Researcher: The target is endoribonuclease YbeY from a candidate division WOR-3 bacterium: MKIRVIEYGKVKLSPTFKKRIKNLLESLLRKENHRLEELNVIFTTDNRVKRINKTFLGKNKPTDVLSFNLDAVGEIYISVDTARKKAKEYGFDAEYEMARYCIHGLLHIIGYDHKDKSKASLMEKKEEEYLALWRNS

The starting nanobody, numbered sequentially along its chain, is: QVQLVESGGGLVQAGGSLRLSCAASGFTEDVPIMYWYRQAPGKEREWVAAILIDGSFTEYADSVKGRFTISRDNAKNTVYLQMNSLKPEDTAVYYCYVLLGRDYWGQGTQVTVSA

Predicted structure:
């Protein structure tokens, strides 16, 4: 299992934050007993996420997180700009919001979804559980 | 439509070198990670190397670290895998790959390393 936290473009993250994210996601995968041999978590800009969304999903708008997986490989793309905007709007810490996006993306890779009320409730409960781990780390 | 075409495979003696190419079409500069994978007969595909589009990040499987180098020429939309100090266990079909949105695999190129 290898988890990589990658800065793409003119995005800068603290070494402490990158280590905390890696540890959080390792703990999440272990607790969910999910086999993923490789996970690349890419922190980037709204513009780059928008272009990825358009080029590969046919959607022409920014979004906070995109996640993809095939076999034992996962990719998560995080908009740092969106995280900062939403953190300011709702009074959260921006690093907390980025952690939320990482948790959300990885839970989707694992197979959680929010297609109905029951599934959405379970996924939200899991997100809260792993955000608590983030706060205590 | 994204297409990936590998080339540069062949037969080489142990200790030798090969350079693989993956020509991409339908890509833009917005493909953030490109990968090399390989599959030996009777085995599952395994990751070999990864590169970010701007070259600021490269990573390698432990089994090839120090011997293989991944690089990219964005002007030609081409990813390369320079393979040095080849070993018989490197014998495999080598694929370039992009994950985003769906699977984009090349057809593969055979590398055979003789003792």
């Amino acid at each position: 299992m290898k988890i990589r936290v990658i800065e793409y473009g003119k995005v800068k993250l603290s070494p402490t934050f990158k280590k905390r994210i890696k540890n959080l996601l390792e703990s999440l995968l272990r607790k969910e007993n999910h086999r993923l041999e490789e996970l690349n978590v890419i922190f980037t800009t709204d513009n780059r996420v928008k272009r990825i969304n358009k080029t590969f999903l046919g959607k022409n708008k920014p979004t906070d997180v995109l996640s993809f997986n095939l076999d034992a490989v996962g990719e998560i793309y995080i908009s740092v700009d969106t995280a900062r905007k939403k953190a300011k709007e709702y009074g959260f810490d921006a690093e907390y919001e980025m952690a939320r996006y990482c948790i959300h993306g990885l839970l989707h890779i694992i197979g959680y979804d929010h297609k109905d009320k029951s599934k959405a409730s379970l996924m939200e409960k899991k997100e809260e559980e792993y955000l608590a781990l983030w706060r205590n780390s | 439509q994204v297409q990936l075409v590998e080339s540069g495979g062949g037969l080489v003696q142990a200790g030798g070198s090969l350079r693989l190419s993956c020509a991409a079409s339908g890509f833009t500069e917005d493909v953030p990670i490109m990968y090399w994978y390989r599959q030996a007969p009777g085995k599952e595909r395994e990751w070999v190397a990864a590169i970010l589009i701007d070259g600021s990040f490269t990573e390698y499987a432990d089994s090839v670290k120090g011997r293989f180098t991944i690089s990219r020429d964005n002007a030609k939309n081409t990813v390369y895998l320079q393979m040095n100090s080849l070993k018989p266990e490197d014998t495999a079909v080598y694929y370039c790959y992009v994950l985003l949105g769906r699977d984009y695999w090349g057809q593969g190129t055979q590398v055979t390393v003789s003792a």

Modeller: These structures and binding effects are model predictions, so experiments might show something different.

Researcher: Binder Leu99, in CDR3, rests against the target's Phe68, Asn69, Leu70 and Glu75. What does L99R do?

Modeller: Predicted affinity decreases, and the mutant has no reliable placement. A long, charged side chain probably suits this largely nonpolar patch poorly.

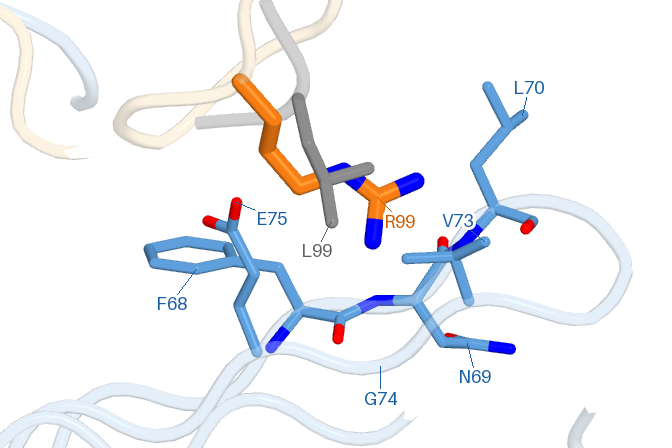
L99R beside target Phe68, Leu70 and Glu75, with the old side chain gray, the new one orange and target residues blue. Each close-up shows one of several predicted models, with close polar atoms joined by dashes; the description keeps to bonds found in a majority of the models.

Researcher: In CDR1, Tyr35 hydrogen-bonds to target Asn40 and Glu75. How does Y35L fare?

Modeller: Computed binding goes down, with no dependable pose. Leucine has neither tyrosine's reach nor its hydroxyl, so it presumably cannot supply those bonds.

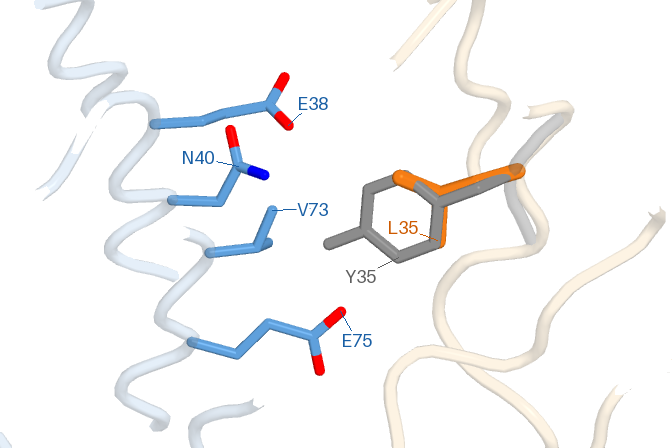
Y35L with target Asn40 and Glu75.

Researcher: What about F57N with L99Y? Phe57, in CDR2, lies on target Arg4 and Ile6, and Leu99 on the patch around target Leu70.

Modeller: Predicted binding is weaker, and the placement is uncertain. Asparagine may cover too little surface, or tyrosine may crowd the patch. The starting design remains the baseline.

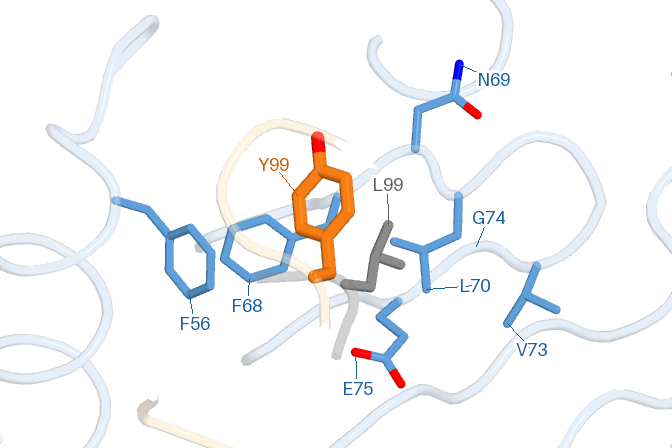
L99Y with target Phe68, Leu70 and Glu75.

Researcher: The binder's Tyr97 and Asp103, in CDR3, both touch target Leu70. What happens with Y97P and D103S?

Modeller: Predicted affinity increases, making this the baseline. Pro97 still meets Leu70, while Ser103 only grazes it and Asn69. The binder's framework Tyr37 now packs against Leu70 and hydrogen-bonds to its backbone, and binder Phe27 gains target Phe56, though Leu99 loses target Phe68. Smaller side chains may let the framework settle closer, but neither mutation can be credited alone.

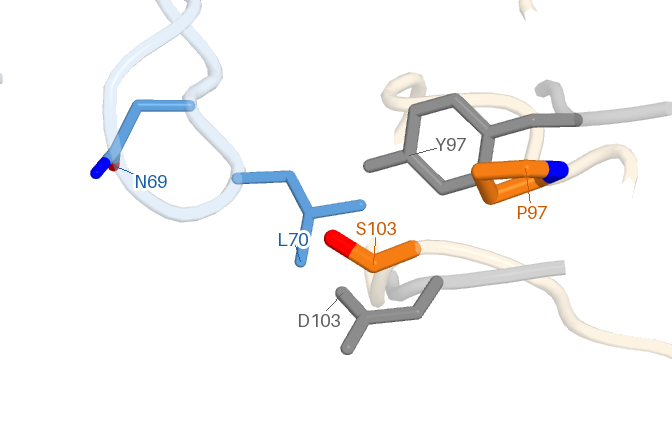
Y97P and D103S with target Asn69 and Leu70.

Researcher: Val31, in CDR1, brushes target Phe56, and Leu52, in CDR2, contacts target Ile6. How do V31G and L52D do together?

Modeller: Computed binding goes down sharply, and no convincing pose emerges. Aspartate would put a charge against a hydrophobic strand residue, and glycine could loosen CDR1. Either might be responsible.

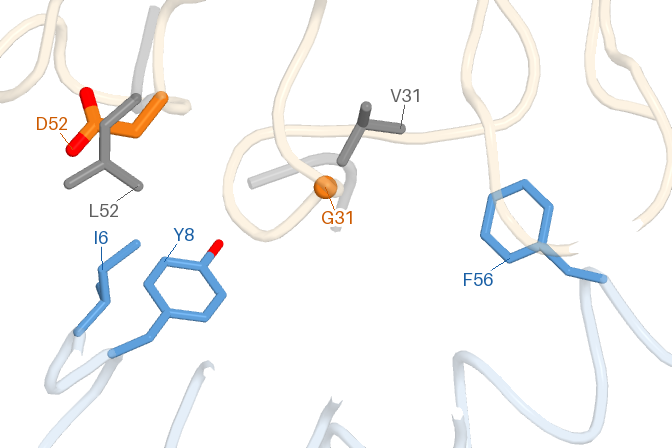
V31G and L52D overlaid on the baseline pose, with target Ile6, Tyr8 and Phe56.

Researcher: Binder Tyr35 still bonds to target Asn40 and Glu75, and also leans on Val73. What about Y35N?

Modeller: Predicted binding is much weaker, without a trustworthy pose. Asparagine can form hydrogen bonds but is probably too short here. Together with the leucine result, this suggests the site needs a polar tip on a long, broad side chain.

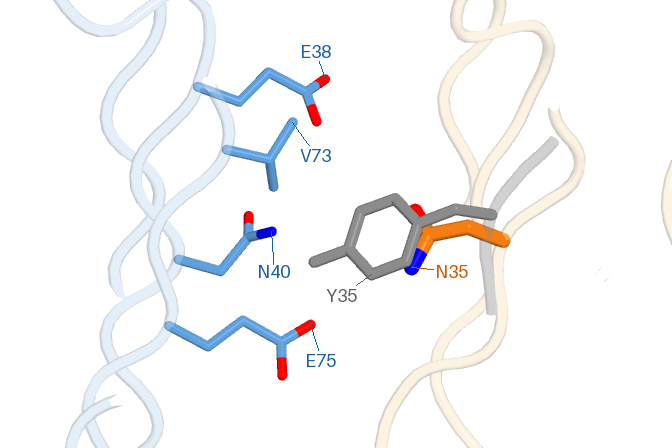
Y35N with target Asn40, Val73 and Glu75.

Researcher: And Y35D with L99I? Tyr35 has those same partners, while Leu99 touches target Asn69, Leu70, Val73 and Glu75.

Modeller: Predicted affinity decreases greatly, and the nanobody's position is unresolved. Aspartate is short and could be repelled by Glu75. Isoleucine branches nearer the backbone than leucine, but its share of the loss is unknown.

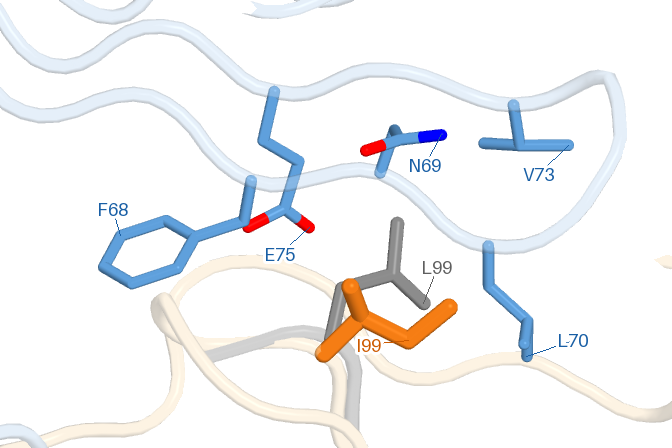
L99I overlaid on the baseline pose, with target Leu70, Val73 and Glu75.

Researcher: Next to Leu99 and its Leu70 patch, binder Leu100 contacts target Ile52, Phe56, Phe68 and Tyr77. What comes of L99F with L100I?

Modeller: Computed binding goes down. The pose moves, leaving Phe99 with only target Val73 and Ile100 with only Phe56. Binder Asp30 also loses its salt bridge to target Arg51. Both replacements are hydrophobic, so shape seems to matter for at least one of these positions.

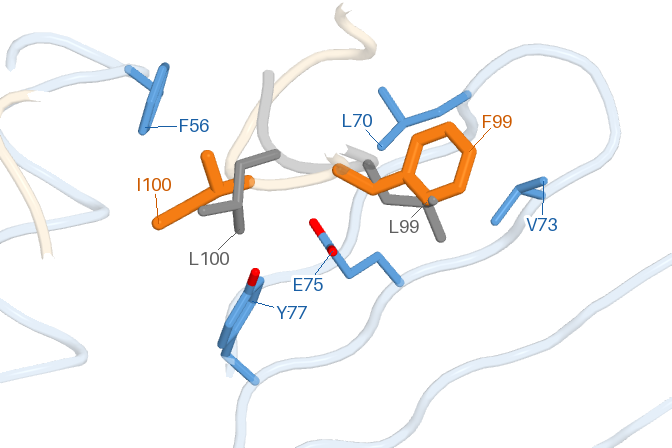
L99F and L100I with target Phe56, Leu70, Val73 and Tyr77.

Researcher: Pro32, in CDR1, sits against target Tyr8 and Tyr77. What is the effect of P32K?

Modeller: Predicted binding is far weaker, and no pose is well supported. Lysine's charge may be unwelcome among these rings, particularly with target Arg48 nearby.

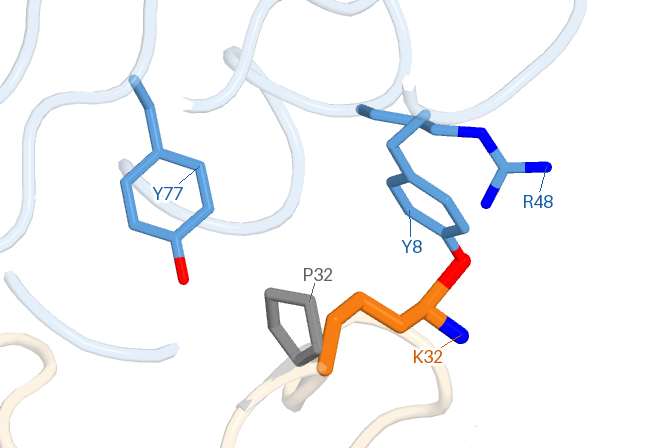
P32K with target Tyr8, Arg48 and Tyr77.

Researcher: Binder Leu52 touches just Ile6 on the target. What does L52W do?

Modeller: Predicted affinity increases, and the mutation joins the baseline. Trp52 keeps Ile6 and extends to target Tyr8 and Ile42. Its broad ring probably covers a nonpolar stretch of the strands that leucine only partly reaches.

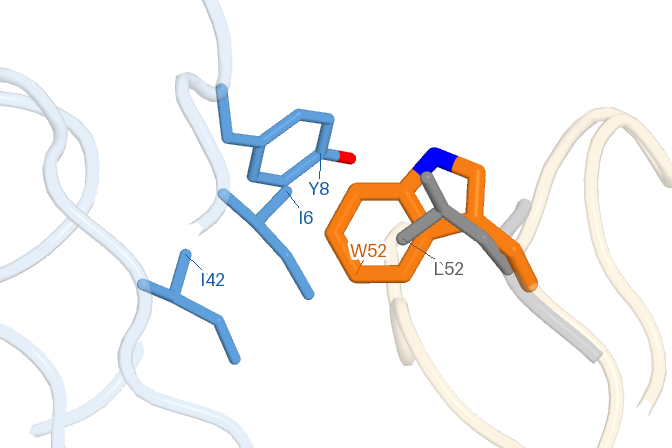
L52W with target Ile6, Tyr8 and Ile42.

Researcher: Tyr104, in CDR3, lies against Phe56 on a target helix. How about Y104E?

Modeller: Computed binding goes down. Glu104 leaves Phe56 and merely skims target Leu70, while binder Tyr37 loses both its packing and its hydrogen bond there. The aromatic contact may help hold the neighbouring framework in place.

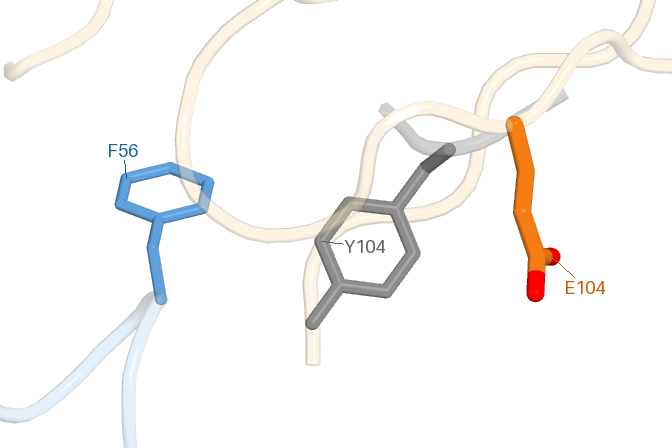
Y104E with target Phe56.

Researcher: Binder Pro32 contacts target Tyr8 and Tyr77, and Pro97 contacts target Leu70. What happens with P32L and P97V?

Modeller: Predicted binding is stronger, so both are carried forward. Leu32 keeps only Tyr8, and Val97 hardly reaches Leu70, so their own contacts don't explain the gain. Elsewhere, the binder's Ile33, Tyr37 and Trp47 pick up target Glu75, Val73 and Glu38, respectively. Replacing the prolines may let the backbone adjust.

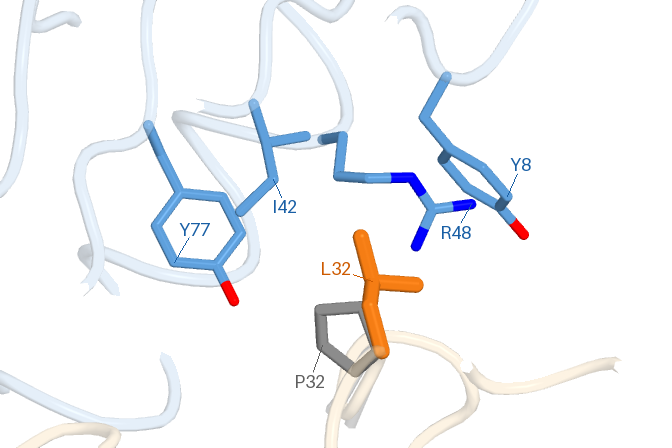
P32L with target Tyr8, Ile42 and Tyr77.

Researcher: Binder Leu99 now nestles among target Phe68, Asn69, Leu70, Val73, Gly74 and Glu75. How does L99R fare on this baseline?

Modeller: Predicted affinity decreases steeply. Arg99 forms a salt bridge with target Glu38 and retains Leu70 and Val73, but the pose shifts. Binder Asp30 loses its bridges to target Arg48 and Arg51, although Glu29 gains one to Arg48. The new charge pairs apparently cannot make up for leucine's close fit.

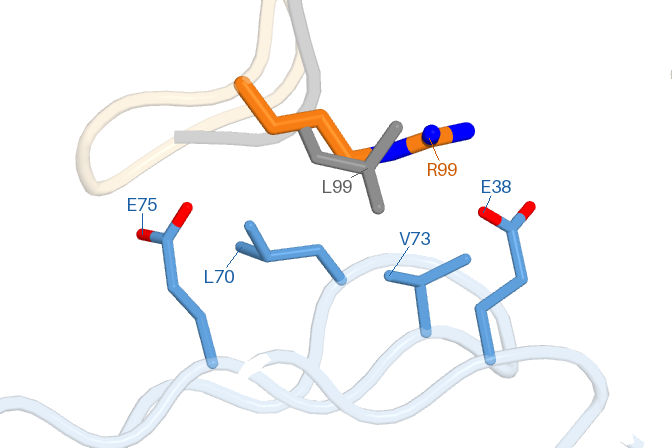
L99R with target Glu38, Leu70, Val73 and Glu75.

Researcher: What about V31I with L32P? In the binder, Val31 lightly touches target Phe56, and Leu32 rests on target Tyr8.

Modeller: Computed binding goes down. Ile31 finds no lasting partner, and Pro32 regains target Tyr77, while binder Asp30 stops packing against target Arg51. A less favorable CDR1 shape is plausible, though either mutation could cause it.

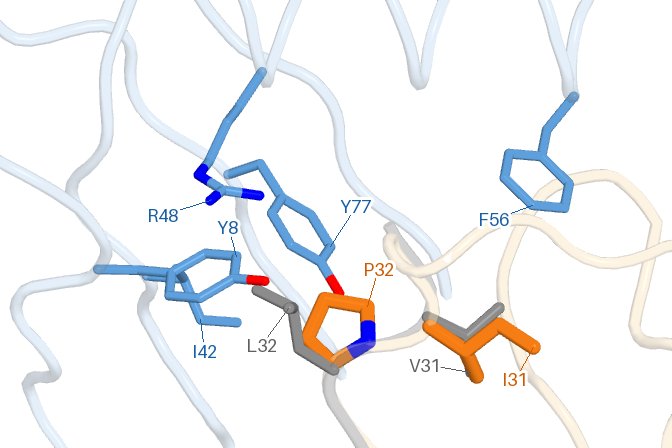
V31I and L32P with target Tyr8, Phe56 and Tyr77.

Researcher: Binder Trp52 spans target Ile6, Tyr8 and Ile42, while Val97 grazes target Leu70. What do W52L and V97Y give?

Modeller: Predicted binding is much weaker, with no credible placement. Both restore starting residues. Losing tryptophan's coverage probably contributes, given its earlier gain alone, and tyrosine's bulk may add to the cost.

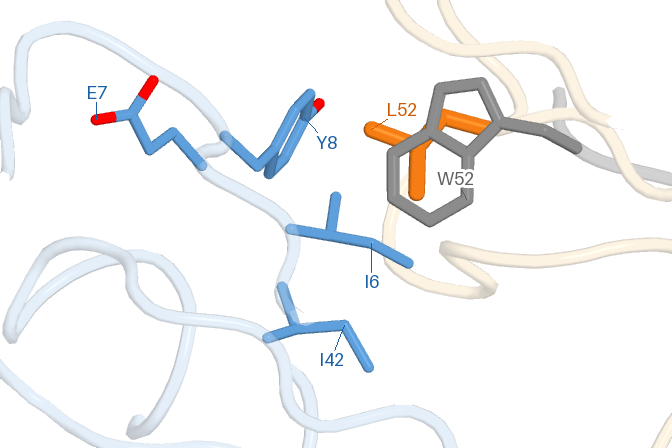
W52L with target Ile6, Tyr8 and Ile42.

Researcher: Which design comes out best overall?

Modeller: The one carrying P32L, L52W, Y97V and D103S, with a confidently modelled interface and far stronger predicted binding than the start: QVQLVESGGGLVQAGGSLRLSCAASGFTEDVLIMYWYRQAPGKEREWVAAIWIDGSFTEYADSVKGRFTISRDNAKNTVYLQMNSLKPEDTAVYYCVVLLGRSYWGQGTQVTVSA

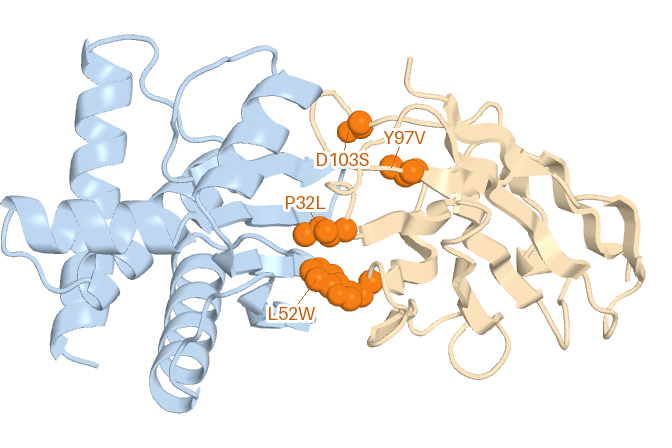
The final complex, with the target pale blue, the binder pale orange and side chains that differ from the start as orange spheres.

Researcher: What does this target want from a binder?

Modeller: The predictions favor nonpolar side chains shaped to its strands: tryptophan at binder position 52 over target Ile6, Tyr8 and Ile42, and leucine at 99 beside target Leu70 and Val73. They also favor tyrosine at 35, reaching target Asn40 and Glu75, and an aromatic residue at 104 against target Phe56.

In the best model, binder Leu100 fits among the target's aromatic rings, Tyr37 bonds to the backbone of target Leu70, and the acidic Glu29 and Asp30 meet target Arg48 and Arg51. Leu32, Val97 and Ser103 are favored too, though only as parts of paired mutations.

The predictions argue against shortening Tyr35, placing a positive charge at 32 or 99, or putting an acid at 104 and probably 52, even when a replacement offers a salt bridge of its own.